Engineer: The target is an acyl-CoA thioesterase from a Clostridiales bacterium.

Target sequence: MNVQPFIRKANYYETDQMGIIHHSNYIRYFEEARIHFMNELGFGYDKVVAGGVDIAVLEVRCRYKTMVRYGDTMRIHVTIKELTPARLVVGYRIEDNETGELKTTGESTHCFLSCGEHRVVRLSKTLPELYGLFEQCATRKQAEGEA

Starting minibinder: VLFEEFARLAAEDFLAKVRKRDRIDESTVRFSVDDDGDLTVTVTVESKNGERTATVRYYNFDGVWRF

Structure prediction before any mutation:
């Protein structure tokens, strides 16, 4: 499964007085990239909700390597780092779209809840098609060196 | 509004209040819902001056959280 990265321009309103993207914005960037990733798989969030599931966030980590500035265009790569029937770990890499410079890395950790009762469900049973798509995308590399 | 959307907005609001002058190397945001259904957001930031953690609670009123 080959999913295109999410392309997003840094907005003026997202920057501080020095033209640098506020750290508060990166959770939203990751969410937007994750939504795009799901749409590229052909199984968007509308379809997940229609299937009775919410993908709930438990944790977001963000590592700031270099600063994103007003006018930069971000290229955000999304990977599936871990997948079990009850847990999903999503990885993020933000690169400058023009130069390829690595700006930011991150991860988000998720569980799967039923929409009505908000009880933990097993994705492999409740949405087997989506679980299969995630399995195809999952990375199992022991070391993520320079690649 | 789904849990993730409110949790994201709450985390953004909290991170915006962290002192902007600090150079932050890493941030970690954790979300939990307690027995009463209230959302707790815990933010940890790491800088060269050390690690700082703060926690904010949002009250649940029948599926609607408030500051």
């Amino acid at each position: 499964m080959n999913v295109q990265p999410f392309i997003r321009k840094a907005n003026y309103y997202e920057t501080d007085q020095m033209g640098i993207i506020h750290h508060s914005n990166y959770i939203r960037y990751f969410e937007e990239a994750r939504i795009h990733f799901m749409n590229e798989l052909g199984f968007g969030y509308d379809k997940v909700v229609a299937g009775g599931v919410d993908i709930a966030v438990l944790e977001v980590r963000c590592r700031y390597k270099t600063m994103v500035r007003y006018g930069d265009t971000m290229r955000i790569h999304v990977t599936i780092k871990e997948l079990t029937p009850a847990r999903l770990v999503v990885g993020y890499r933000i690169e400058d779209n023009e130069t390829g410079e690595l700006k930011t890395t991150g991860e988000s950790t998720h569980c799967f809840l039923s929409c009505g009762e908000h009880r933990v469900v097993r994705l492999s049973k409740t949405l087997p098609e989506l679980y299969g798509l995630f399995e195809q995308c999952a990375t199992r590399k022991q070391a993520e060196g320079e690649a | 509004v789904l849990f993730e959307e409110f949790a994201r907005l709450a985390a953004e609001d909290f991170l915006a209040k962290v002192r902007k002058r600090d150079r932050i190397d890493e941030s970690t945001v954790r979300f939990s819902v307690d027995d009463d259904g209230d959302l707790t957001v815990t933010v940890t930031v790491e800088s060269k001056n050390g690690e700082r953690t703060a926690t904010v609670r949002y009250y649940n009123f029948d599926g609607v959280w408030r500051f």

Analyst: All structures and binding changes here are computed rather than measured, and reflect how a prediction model rates each variant's interface.

Engineer: With the starting binder as the template, what do the edits E4→R and F31→S do?

Analyst: They are predicted to weaken binding sharply, leaving no reliable placement for the binder. In the template, E4 forms a salt bridge with target R34, and F31 rests against target V57 and L58. Arginine may repel R34, and serine offers little hydrophobic surface, so either could be responsible.

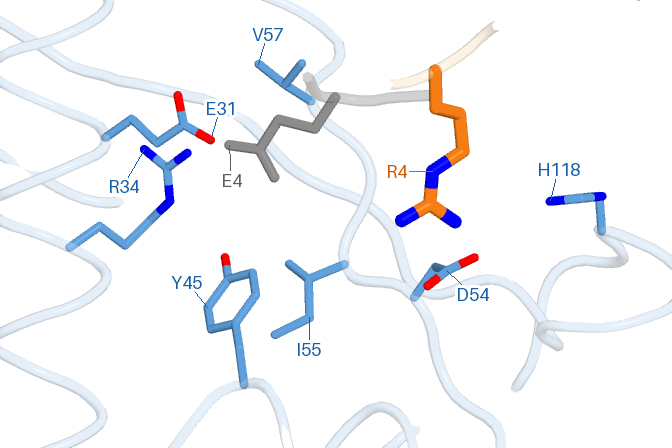
E4→R on the template's pose near target E31, R34 and V57, with the old side chain gray, the new one orange and target residues blue. These views use one predicted model apiece and draw its polar contacts as dashes; some don't hold up in repeat predictions, and the text doesn't count them.

Engineer: What about A16→E with V29→I?

Analyst: That variant scores far below the template, and its placement is uncertain. Binder A16, in the helix, has no steady target contact, while V29, in the first strand, shares a backbone hydrogen bond with target V60. Isoleucine might crowd that pairing, though the new charge could also matter.

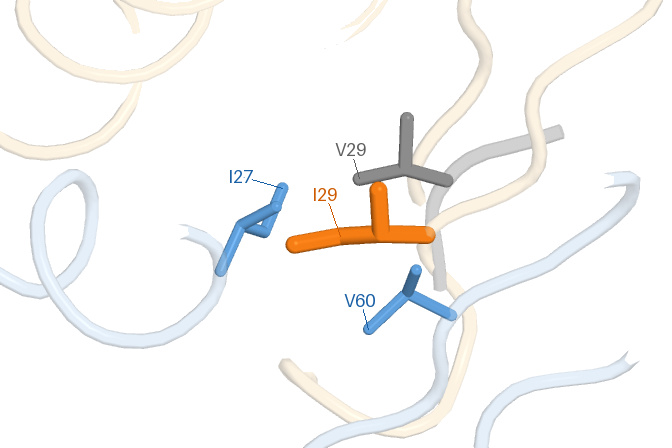
V29→I overlaid on the template's pose, with target I27 and V60.

Engineer: And E12→L with V29→M?

Analyst: Computed binding drops steeply, with no dependable pose to inspect. The edits replace a helix glutamate that touches target S24 and lengthen the side chain opposite target V60. Crowding is again possible, but unconfirmed.

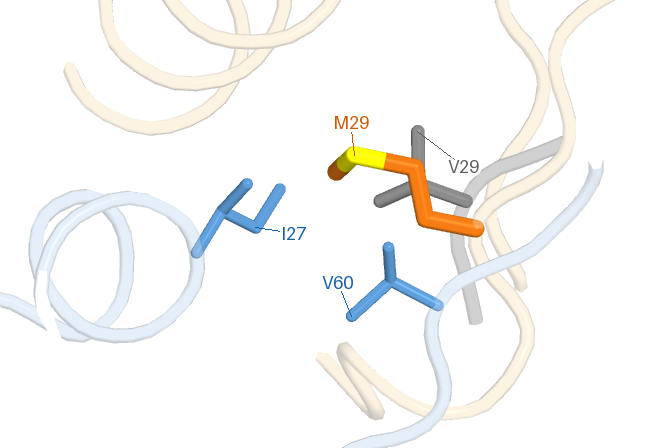
V29→M placed on the template's pose beside target I27 and V60.

Engineer: How does A16→G with F31→W fare?

Analyst: It comes out far behind in the prediction, without a settled pose. Tryptophan may be too bulky for phenylalanine's place against target V57 and L58, and glycine may destabilize the binder's helix.

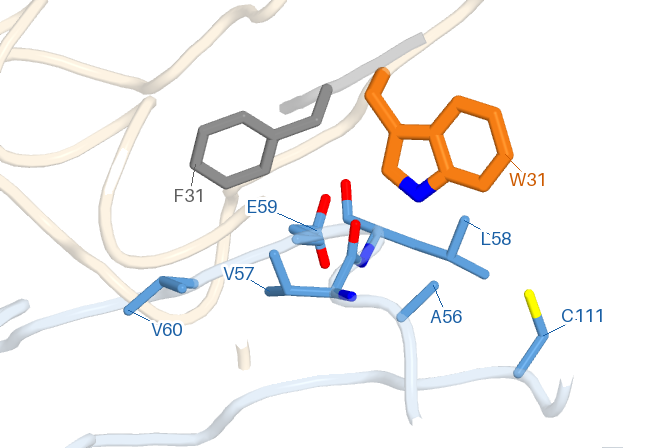
F31→W on the template's pose, alongside target A56 through V60.

Engineer: What happens with R8→K and F31→H?

Analyst: Computed binding goes down. The binder adopts a different pose, where neither new residue steadily touches the target. Gone are R8's contacts with target I27 and R28, and F31's with target V57 and L58. The more polar histidine may suit that hydrophobic patch poorly.

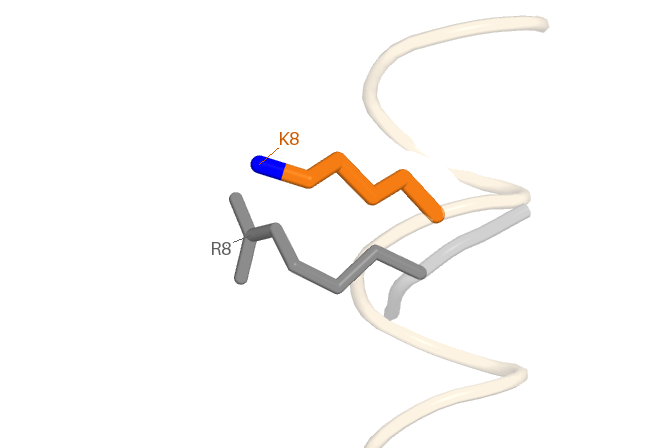
R8→K with the old binder overlaid on the new pose, and no target residue near enough to draw.

Engineer: And F3→L with A11→R?

Analyst: Predicted binding weakens greatly, and the model cannot place the binder confidently. In the template, loop residue F3 lies against target A56, and helix residue A11 just grazes target I27. Losing the ring or inserting a long, charged side chain could each disturb the fit.

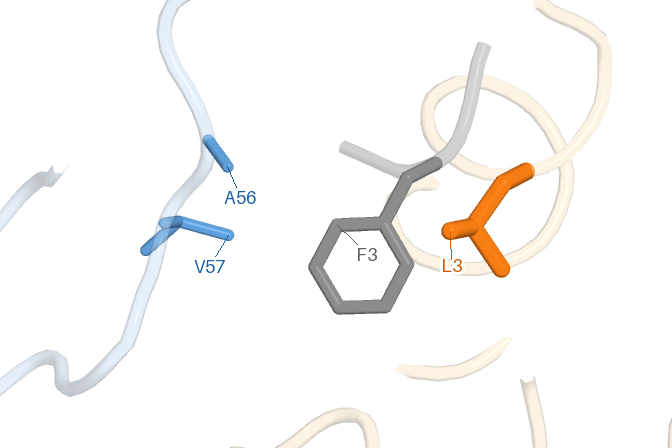
F3→L on the template's pose, with target A56 and V57.

Engineer: What about E4→D and R8→S, both in the helix?

Analyst: The variant scores about level with the template, which stays. Binder D4 keeps the salt bridge to target R34, while S8 only brushes target I27 and R28. This suggests that a shorter acid serves and that R8's bulk is dispensable.

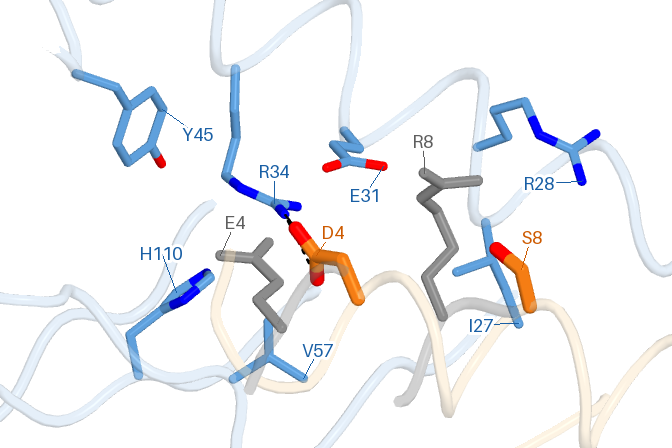
E4→D and R8→S, with target I27, R28, E31 and R34.

Engineer: How about V29→L with R30→N?

Analyst: It scores far below the template, with no trustworthy pose. Asparagine cannot reproduce binder R30's salt bridge to target E59, and leucine adds bulk opposite target V60. Each larger replacement for V29 has accompanied a steep drop, though always with another edit.

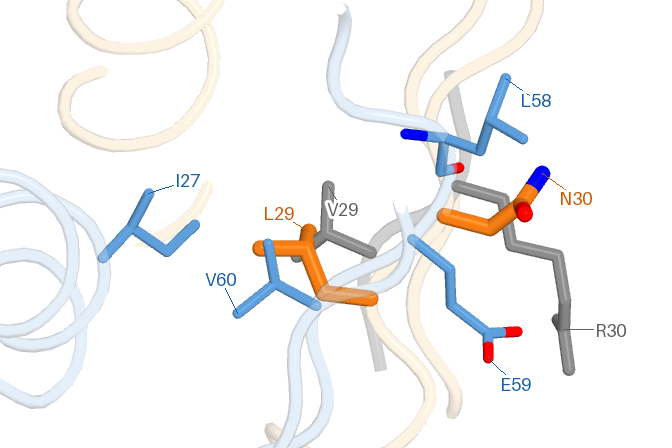
V29→L and R30→N on the template's pose, near target I27, L58, E59 and V60.

Engineer: What do D25→K and E26→S do at the start of that strand?

Analyst: Computed binding is essentially unchanged, so neither is kept. Binder K25 retains the backbone hydrogen bond to target Y64, which needs no particular side chain. S26 still touches target R63 but gives up the salt bridges to R61 and R63, so those appear unnecessary. Binder S27 also stops resting against target Y64.

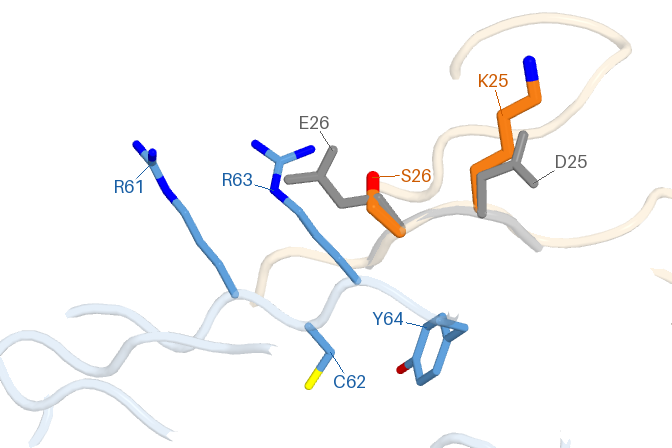
D25→K and E26→S beside target R61 through Y64.

Engineer: And V1→A with S27→M?

Analyst: This pair is predicted to strengthen binding, and the variant becomes the template. Binder M27 trades serine's hydrogen bond to target Y64 for nonpolar contact with target I27 and Y64, keeping its backbone bond to C62. Where V1 has no steady contact, A1 bonds through its backbone to target E31. Binder E5 also gains a salt bridge with target R28. Either edit could supply the gain.

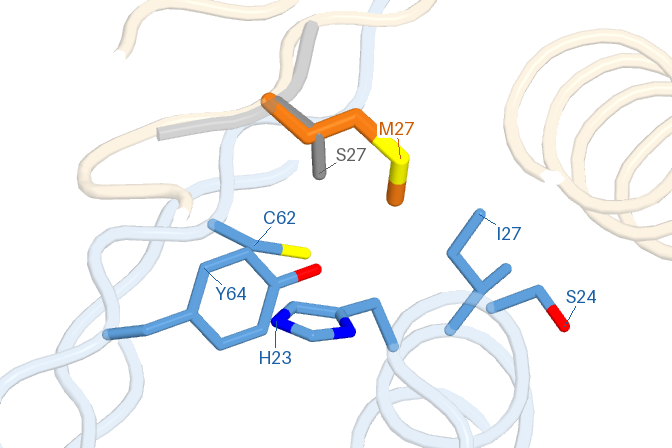
S27→M among target H23, S24, I27, C62 and Y64.

Engineer: From that template, what about E26→Y and M27→D?

Analyst: Computed binding falls sharply, and no reliable pose emerges. Tyrosine removes the charge that pairs with target R61 and R63, while aspartate puts a charge where methionine meets target I27 and Y64. Partly burying that acid could be costly.

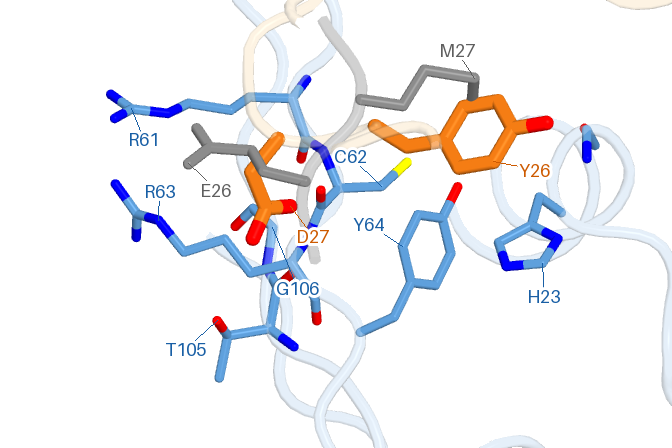
E26→Y and M27→D on the template's pose, near target H23 and R61 through Y64.

Engineer: What does M27→Y with F31→G give?

Analyst: It comes out behind in the prediction. Binder Y27 touches target H23, I27, C62 and Y64 and hydrogen-bonds to H23's backbone. However, G31 keeps only the backbone bond to target L58, and binder L2 loses its hold on target I55 through V57. Those losses may outweigh anything tyrosine adds.

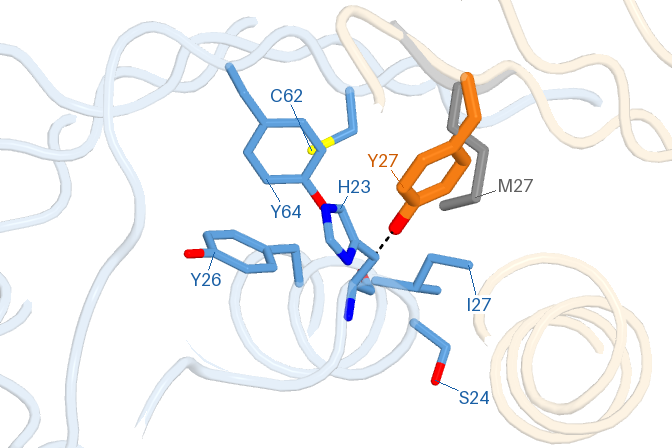
M27→Y with target H23, I27, C62 and Y64.

Engineer: And F3→S with M27→E?

Analyst: That scores far below the template. Binder S3 loses phenylalanine's contact with target A56 and only skims V57, while binder L2 again lets go of the target strand. E27 hydrogen-bonds to target Y64 but lacks methionine's contact with target I27. Both a loosened N-terminus and the added charge may contribute.

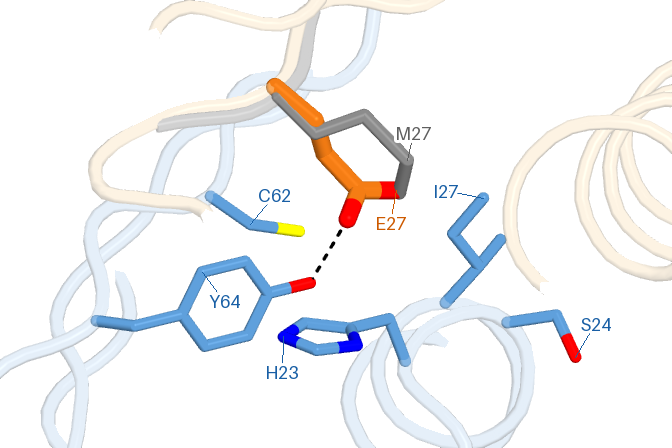
M27→E near target H23, I27, C62 and Y64.

Engineer: How does E26→T with V41→A do?

Analyst: Computed binding goes up, and both edits join the template. Binder T26 rests against target R61 without the old salt bridges, T28 gains a hydrogen bond to that arginine, and binder W65 reaches target H118. Threonine's preference for strands may help. Position 41, in the binder's second strand, has no steady target contact before or after, so any effect there is probably indirect.

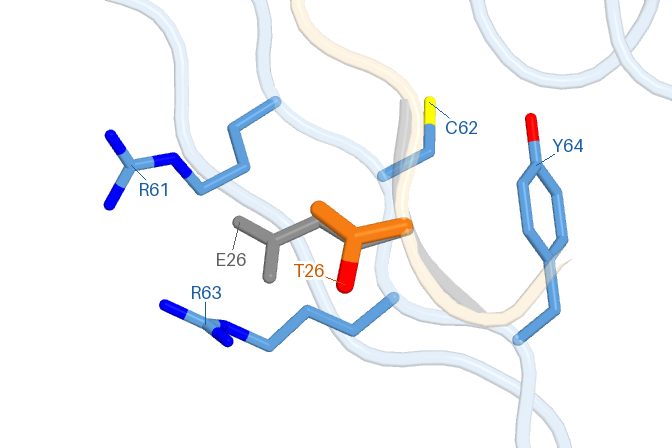
E26→T alongside target R61, C62, R63 and Y64.

Engineer: What about A1→V with M27→A?

Analyst: The pair is predicted to weaken binding. Binder V1 adds contacts with target I55 and A56, and A27 still meets target C62 and Y64. But binder T28 loses its bond to target R61, and E4 leaves target V57. Alanine may fill the space beside Y64 less well than methionine.

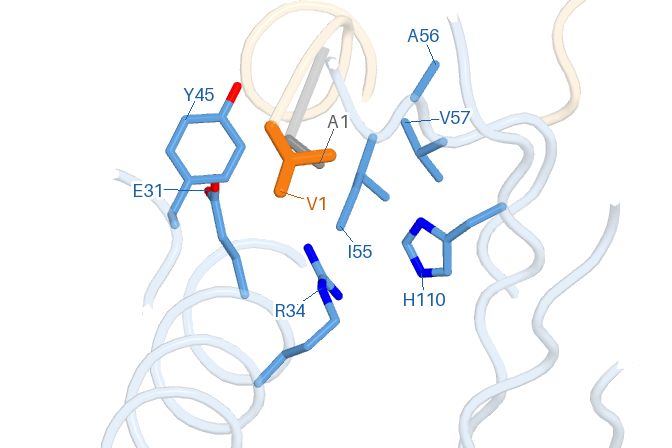
A1→V with target E31, Y45, I55 and A56.

Engineer: And A1→G with R8→F?

Analyst: The prediction is about even, so the template stands. Binder G1 makes backbone hydrogen bonds to target E31 and Y45. F8 lies against target S24, N25 and R28, shedding arginine's like-charge pairing with R28 but also its contact with target I27. Position 8 again appears tolerant.

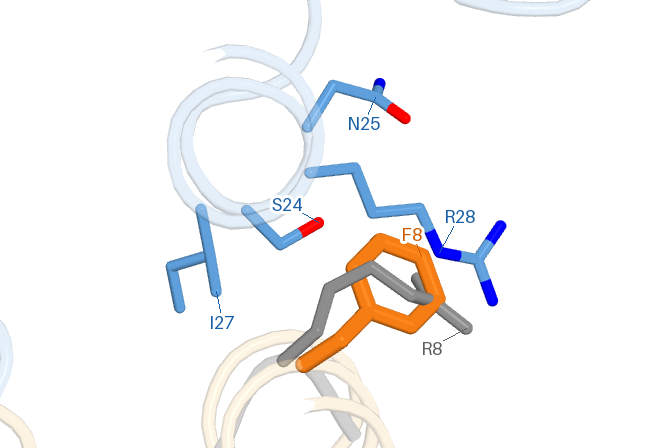
R8→F beside target S24, N25, I27 and R28.

Engineer: What happens with A1→V and M27→S?

Analyst: It comes out far behind in the prediction. Binder V1 loses the bond to target E31, and although S27 hydrogen-bonds to target Y64, binder E5 parts from target R28 and W65 from target H118. This variant differs from A1→V with M27→A only at position 27, so serine does worse there than alanine, plausibly because the site prefers a nonpolar group.

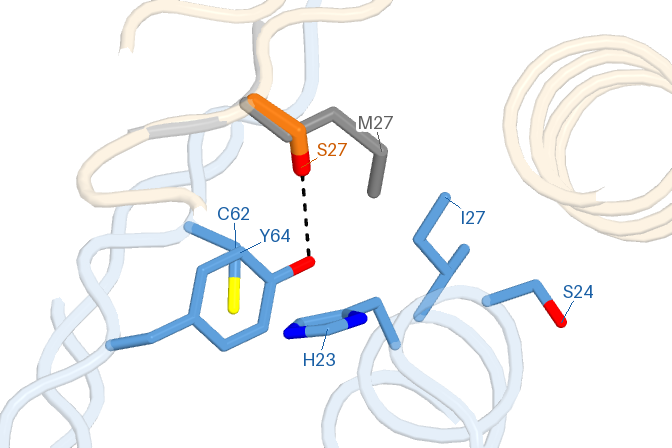
M27→S among target H23, S24, I27, C62 and Y64.

Engineer: Which design is best overall?

Analyst: The one carrying V1→A, E26→T, S27→M and V41→A, which scores far above the start and has a confidently predicted interface.

Its sequence: ALFEEFARLAAEDFLAKVRKRDRIDTMTVRFSVDDDGDLTATVTVESKNGERTATVRYYNFDGVWRF

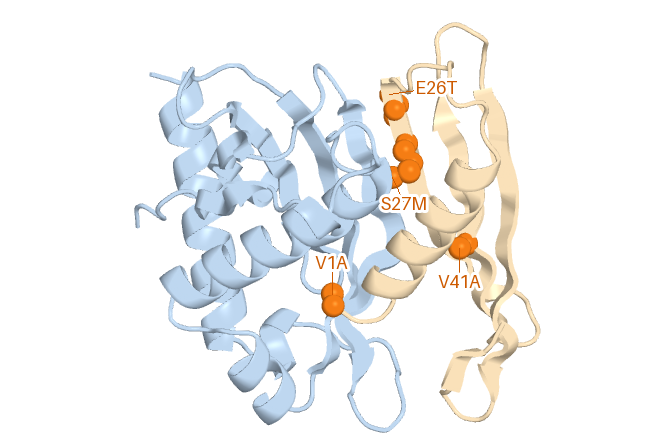
The final complex, with the target pale blue, the binder pale orange and side chains that differ from the start as orange spheres.

Engineer: What does this target want from a binder?

Analyst: The predictions favor backbone pairing along the target's strand: binder D25, M27, V29 and F31 with target Y64, C62, V60 and L58, and binder L2 with target I55 and V57. Around that pairing, they favor phenylalanine at binder positions 3 and 31, valine at 29 and nonpolar methionine at 27. An acid at 4 suits target R34, while A1, E5, T26 and T28 meet target E31, R28 and R61. Binder positions 8 and 25 look tolerant, and 26 needs no charge.

They disfavor acids or serine at 27, larger residues at 29, arginine at 4 and the tested replacements for either phenylalanine. Because the edits come in pairs, most of these single-position preferences remain inferences.